Nanobody edits against a DUF2442 domain-containing protein

Target, from a Planctomycetaceae bacterium: MSTLTLANSPTAVEVRISDDTLTVTLADGRVVSVPISWYPRLSHALPQHRSIWEFIGRGHGIHWPELDEDISVENLLLGQPSGEGARSFSRWKQWYREKLIEQDAAANGGPAPPPGNSGVTAGTPSVS

Starting nanobody: EVQLVESGGGLVQAGGSLRLSCVASGIFSLSKAAAWYRQPPGNERDWVATINGRTPSYADSVKGRFTVSRDNAKNTLYLQMNSLEPEDTATYYCWDESTKIWGQGTLVTVSS

In silico complex, binder last:
């Protein structure tokens, strides 16, 4: 057992996301598709924000910088949906709404950047 | 300094095709994620397509008609636009995720 190197850890090499599914291609050739509804933040987000993702942990995780969402490839394979509770999701929705409002204001004054961390976090309620 | 320069816009009849290019200049390559947006006359800028690594994503209004691609050796982002409609008339901008830089835009006019 002393020098075996196990190289079979699941890593992602491609992510595709539609309005209803998240599909991840693994380095070993497997393809895993799950309902997007497993991840409230992805399900709620605009398509352009879902399209911006990056691998973390050398492909063991997937991060959406516009949404502040992380998904573990291992949890995906284990069939583990998001554990986000209602209070946490409500705070995130408020943050996301403020980001979208900031983005709309910038679009009226010139070229709009894609949504990102626009600096305004939750704390100022607004109708949306 | 990094600049994005769009080209390939012009006047085209409905049903026609155009291919837009966006070349990143300066010392940096296009980032892993890059996108096309468009601004119709008198309207807000709308997302059109993203390519993230090799993975494209599209707005519903262009799905099946537009194809985003990239050539990393040429540091270039492309948008192939087929079956163009008058509603596709807009200034098209490319965007780079890591630098947050926008191009200057290229005008596409689709006549009926």

All structures and binding outcomes here were computed, and none was measured. Numbering runs sequentially along each chain, not by an antibody scheme.

The site lay around target S51, I52 and W53. The binder's CDR2 met target S51, W53 and R16, while its CDR3 reached target I52 and formed a salt bridge from K100 to target E66. In the binder's framework, W47 rested against target P47 and Q48, and D60 sat near the like-charged target D19. Every edit was made to the binder.

The T50S mutant was predicted to perform far worse against the target than the starting design. In CDR2, T50 had nestled against target S51 and hydrogen-bonded to it, whereas the mutant could not be placed reliably. Serine keeps the hydroxyl, so threonine's methyl group may have supplied packing or oriented that bond.

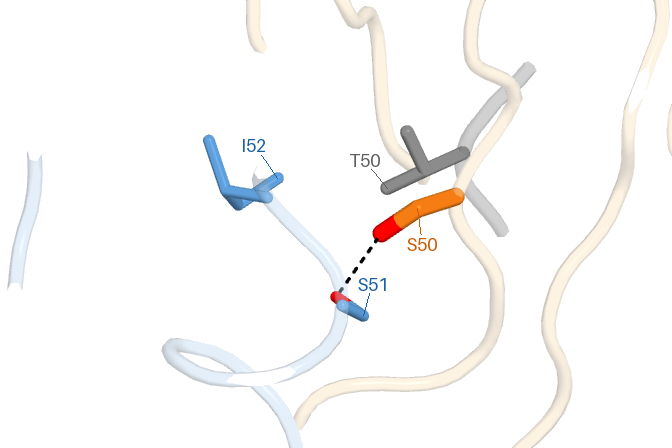
T50S beside target S51 and I52, with the old side chain gray, the new one orange and target residues blue. Throughout, dashed lines are the polar contacts of just the one model drawn; only those that persist from model to model count as bonds in the text.

N52L with T55Y gave a binder likely much looser than the start. In CDR2, N52 had touched target W53 and hydrogen-bonded to the backbone of target S51 and W53, while T55 lay against target R16. No dependable complex emerged. Leucine's side chain cannot make those bonds and tyrosine adds bulk, so either edit could have been responsible.

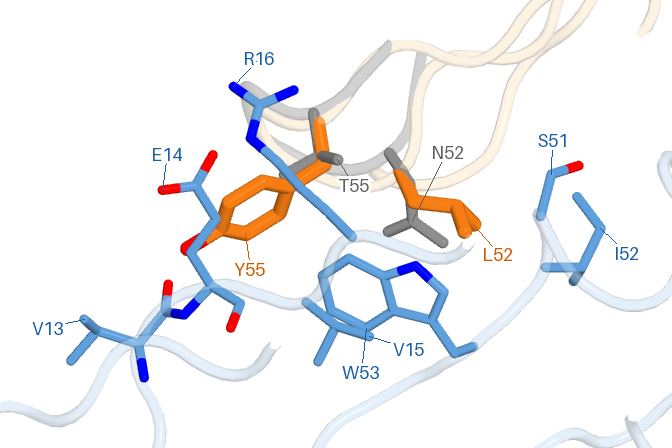
N52L and T55Y laid onto the earlier pose, near target R16, S51 and W53.

With E97Y, modelled target engagement was comparable to the start, which remained the best design so far. In CDR3, E97 had contacted target I52 close to the negative charge of target E66. Tyrosine removed that pairing of like charges and reached target I52 and P65 in a shifted pose, but these contacts did not explain the lack of gain.

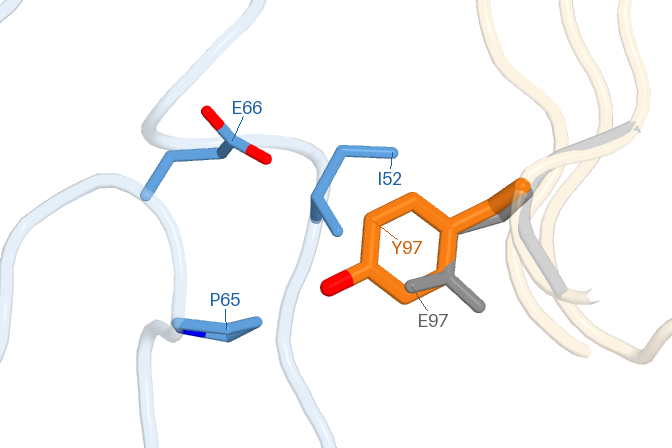
E97Y near target I52, P65 and E66, with the old binder laid onto the new pose.

For predicted binding, T50S with N52S was very harmful. The original pair had held target S51 and W53, and the two serines gave no trustworthy placement. T50S had already done as much alone, so the share of N52S was unclear.

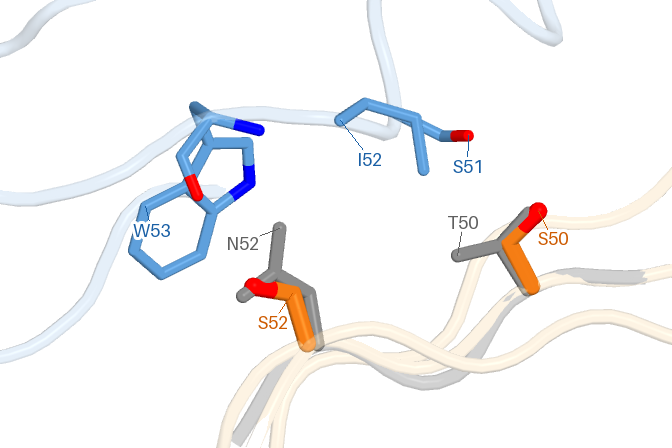
T50S and N52S on the earlier pose, with target S51, I52 and W53.

The E97R mutant was expected to lose much of the starting affinity. Glutamate had leaned on target I52, but with arginine the binding geometry was uncertain. A positive charge near target E66 looks complementary, yet the long side chain may not have fitted there.

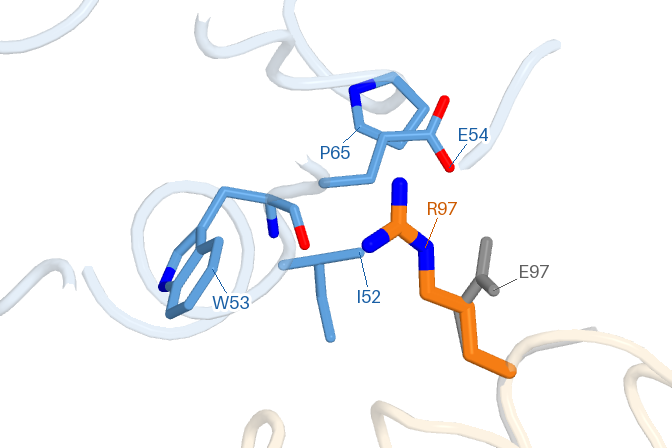
E97R on the earlier pose, with target I52, E54 and P65.

Relative to the start, N52P made the modelled interaction far weaker, with no credible arrangement of the complex. Proline lacks the side-chain amide suited to bonding with the backbone of target S51 and W53, and its ring may also have distorted CDR2.

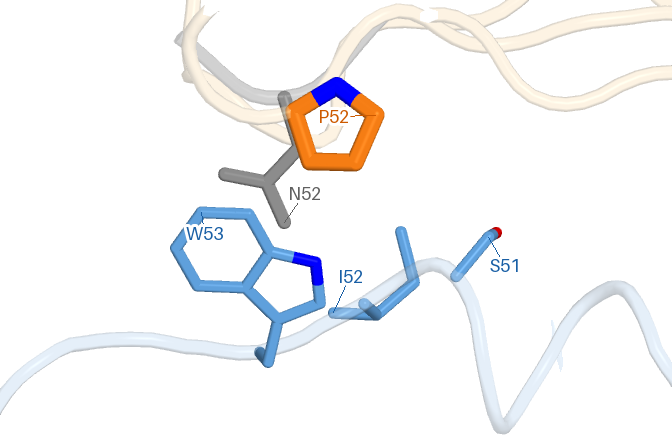
N52P on the earlier pose, with target S51, I52 and W53.

The A33V mutant was predicted to perform better than the start and became the best design so far. In CDR1, A33 had only grazed target I52, while valine settled against it as the pose shifted. The two added methyl groups probably filled a gap beside this hydrophobic side chain.

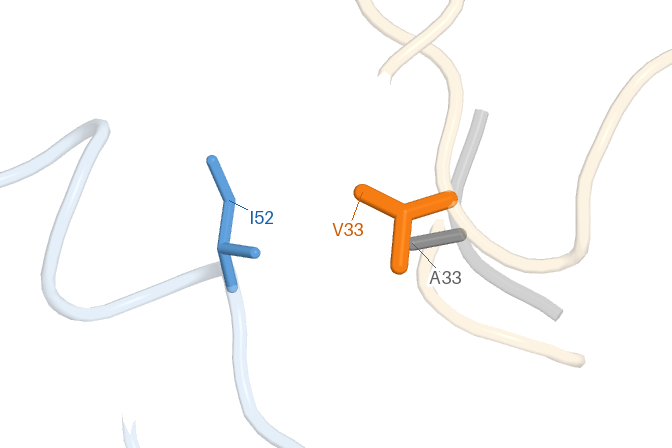
A33V beside target I52.

T50S with N52G gave a binder likely much looser than the A33V design. The hydrogen bonds to target S51 and W53 gave way to an unresolved interface. Glycine removes the side chain and makes a loop more flexible, though its effect could not be separated from that of T50S.

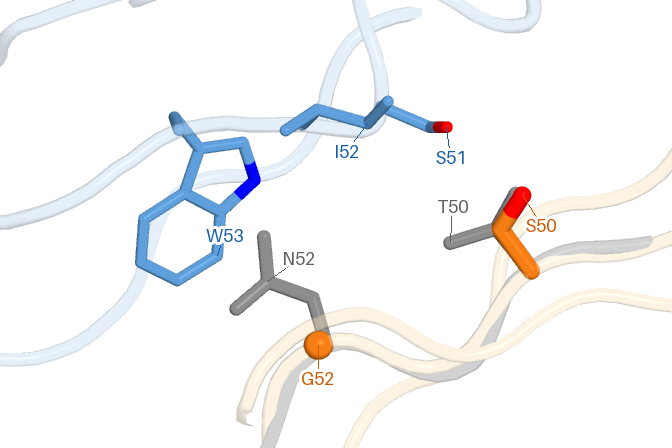
T50S and N52G on the earlier pose, with target S51, I52 and W53.

With K32L, computed engagement fell far below the best design so far. In CDR1, K32 had hydrogen-bonded to the backbone of target W53, and the mutant had no convincing placement. Leucine has no side-chain donor, which suggested that lysine's polar tip mattered.

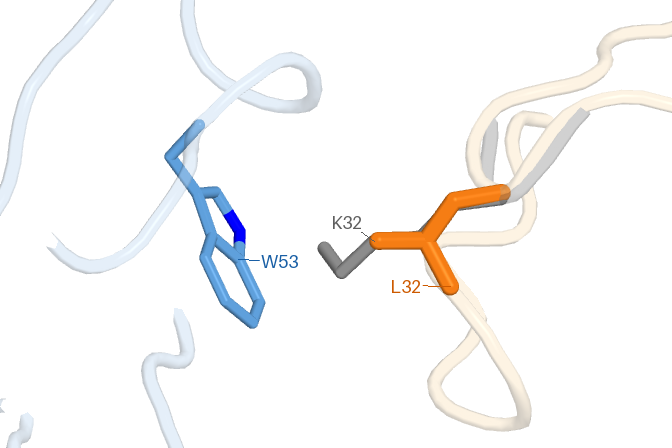
K32L on the earlier pose, beside target W53.

For predicted binding, N52S alone was very harmful to the A33V design and left the complex undefined. Serine is polar, but was probably too short to reproduce asparagine's bonds to the backbone of target S51 and W53 or its packing against W53.

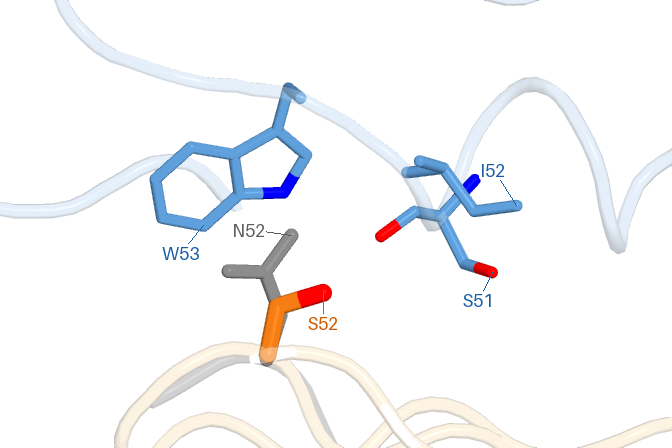
N52S on the earlier pose, with target S51, I52 and W53.

The E97Y mutant, now built on A33V, was expected to gain affinity and was carried forward. The pose shifted, and tyrosine kept the contact with target I52, extended across target P65 and E66, and replaced the like-charge pairing with a hydrogen bond to E66. That bond had been absent when the same edit made no difference earlier. Binder V33 may have seated the nanobody so that the hydroxyl could reach.

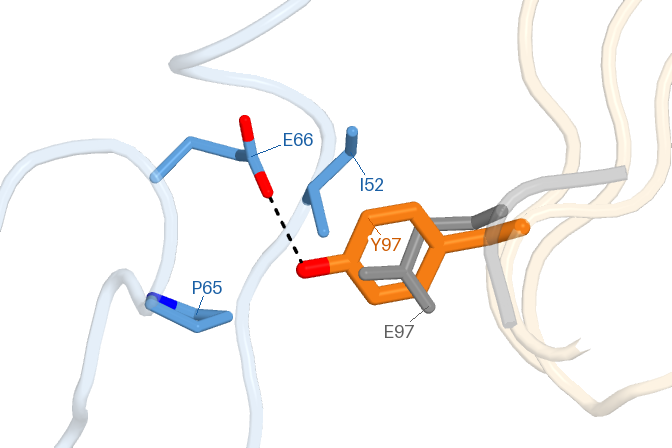
E97Y with target I52, P65 and E66.

Relative to the best design so far, L30F with T55V made the modelled interaction stronger, and both edits were kept. Neither leucine nor phenylalanine at CDR1 position 30 touched the target consistently. The pose moved, but V55 lay against target E14, R16 and W53, as threonine had. Trading a hydroxyl for a methyl may have suited that surface, or F30 may have shaped its loop; the contacts did not settle which.

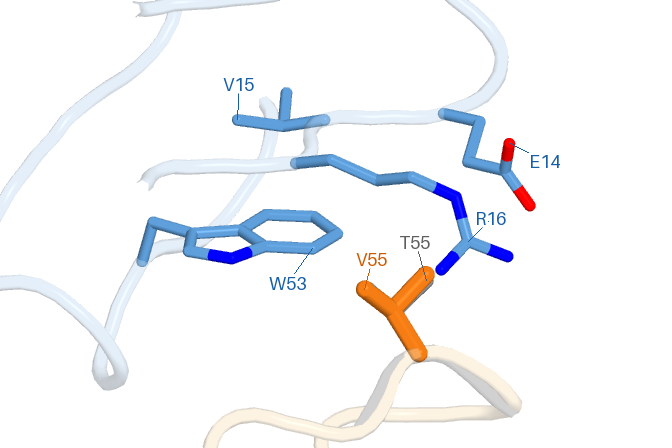
T55V near target E14, R16 and W53, with the old binder laid onto the new pose.

T50N with S57L gave a binder likely much looser than this four-edit design, and its position on the target was unreliable. T50 had bonded to target S51, while S57, also in CDR2, had just brushed target I17 and S51. The loss fitted the earlier sensitivity of position 50, although leucine could have contributed.

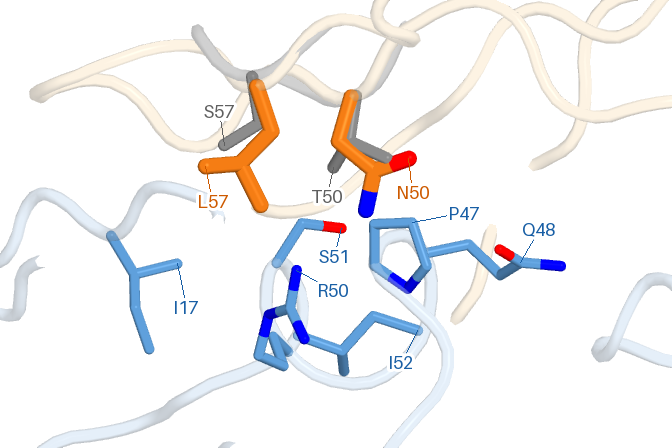
T50N and S57L on the earlier pose, near target I17, Q48 and S51.

With N52G and W95Y, predicted engagement was sharply reduced from the best design so far, and no clear binding mode remained. One edit removed the amide that met the backbone of target S51 and W53. The other shrank a CDR3 ring that had rested on target I52. Either could have cost the interface.

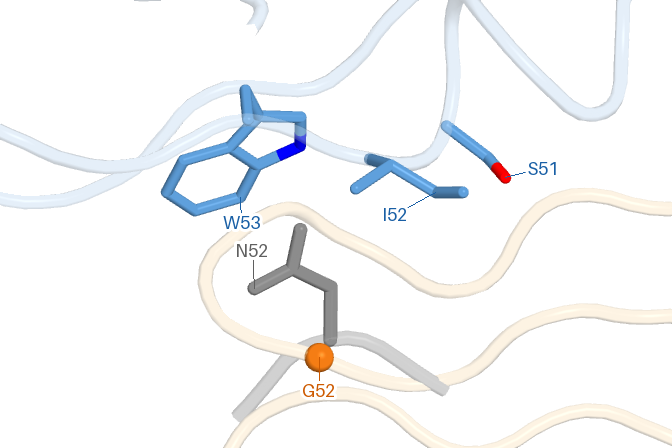
N52G on the earlier pose, with target S51, I52 and W53.

For computed binding, V33F with S57L was very harmful. V33 had fitted against target I52 and S57 had skimmed target I17 and S51, but the mutant could not be positioned with confidence. Both side chains grew, making crowding plausible at either site.

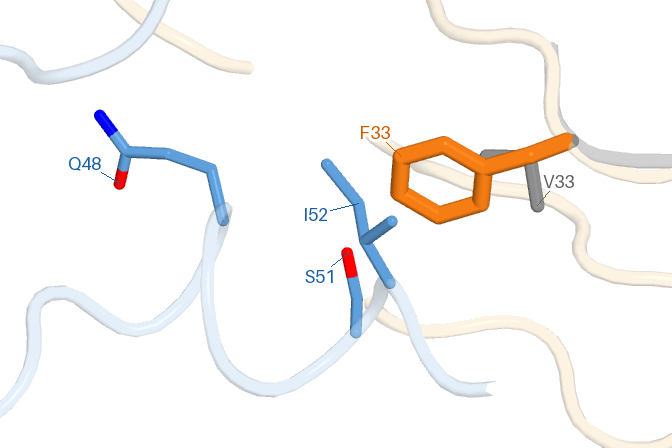
V33F on the earlier pose, with target Q48, S51 and I52.

The V55R mutant was expected to lose a great deal of affinity against the best design so far. In a shifted pose, arginine still touched target W53 and gained a hydrogen bond to the backbone of target V15. However, valine's packing with target E14 and R16 disappeared, as did the bond from binder K32 to target W53. A long, positive side chain near target R16 may have displaced the binder.

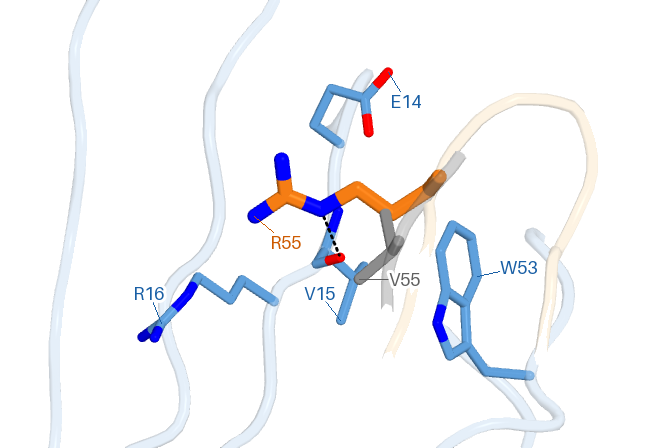
V55R with target E14, V15, R16 and W53.

Relative to the best design so far, W95Y with Y97E made the predicted interaction far weaker. The pose moved, and Y95 lost tryptophan's steady contact with target I52. E97 still met I52, but gave up target P65 and faced target E66 with a like charge instead of a hydrogen bond. Both CDR3 edits probably contributed.

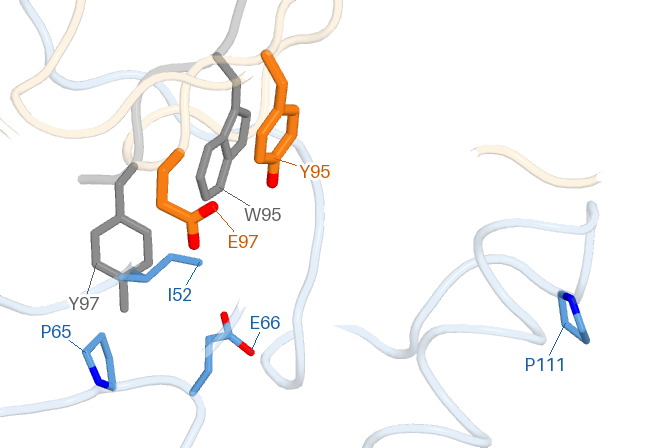
W95Y and Y97E with target I52, P65, E66 and P111.

The V33F mutant, with no accompanying edit, was predicted to perform far worse than the best design so far. Phenylalanine reached target W53 as well as I52, but the pose shifted. Binder K32 lost its bond to target W53, V55 lost its packing there, and W95 came away from target I52. The ring apparently overfilled a space that suited valine.

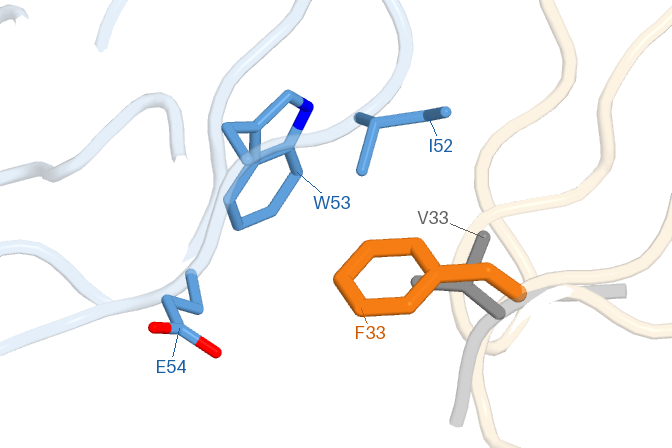
V33F with target I52, W53 and E54.

S57Y gave a binder likely on par with the best design so far, and was not kept. Where serine had made only glancing contact, tyrosine pressed against target I17 and S51 and hydrogen-bonded to target W53 and the backbone of target V15. The pose shifted and binder V55 lost its packing against target W53, perhaps offsetting those additions.

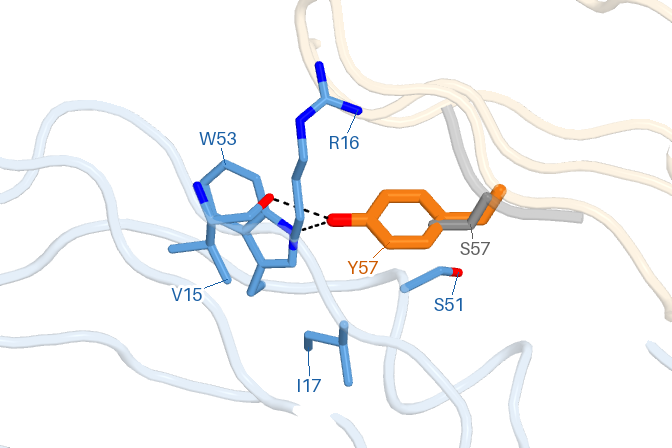
S57Y with target V15, I17, S51 and W53.

The best design overall carried L30F, A33V, T55V and E97Y. It was predicted to bind far better than the start, with a confidently modelled interface.

Final nanobody: EVQLVESGGGLVQAGGSLRLSCVASGIFSFSKVAAWYRQPPGNERDWVATINGRVPSYADSVKGRFTVSRDNAKNTLYLQMNSLEPEDTATYYCWDYSTKIWGQGTLVTVSS

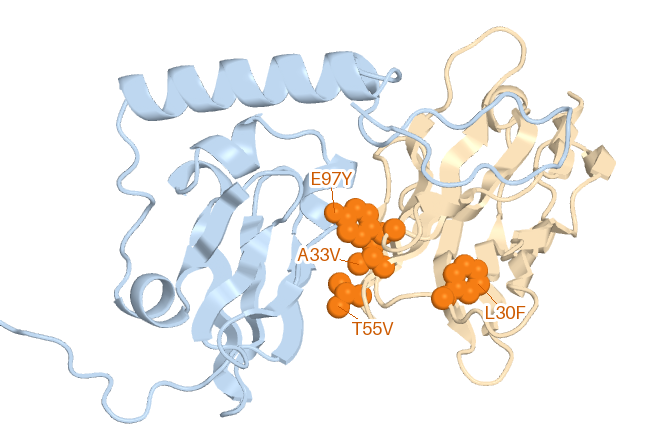
The final complex, with the target pale blue, the binder pale orange and the side chains changed from the start as orange spheres.

The predictions favored a binder that kept its polar hold on target S51 and W53 through K32, T50 and N52. Every mutant that altered one of these fared far worse, even with a substitution as mild as threonine to serine. Around target I52 they favored hydrophobic packing from a medium-sized V33, probably the large ring of W95, and Y97, which also bonded to target E66 once V33 was present. Position 55 suited a compact side chain, with valine favored alongside F30. Binder framework residues W47, on target P47 and Q48, and W102, on target P111, added contacts but were never varied.

The predictions argued against arginine at binder positions 55 and 97, and against phenylalanine at 33. Larger side chains that made new contacts brought no expected gain when existing contacts elsewhere were lost.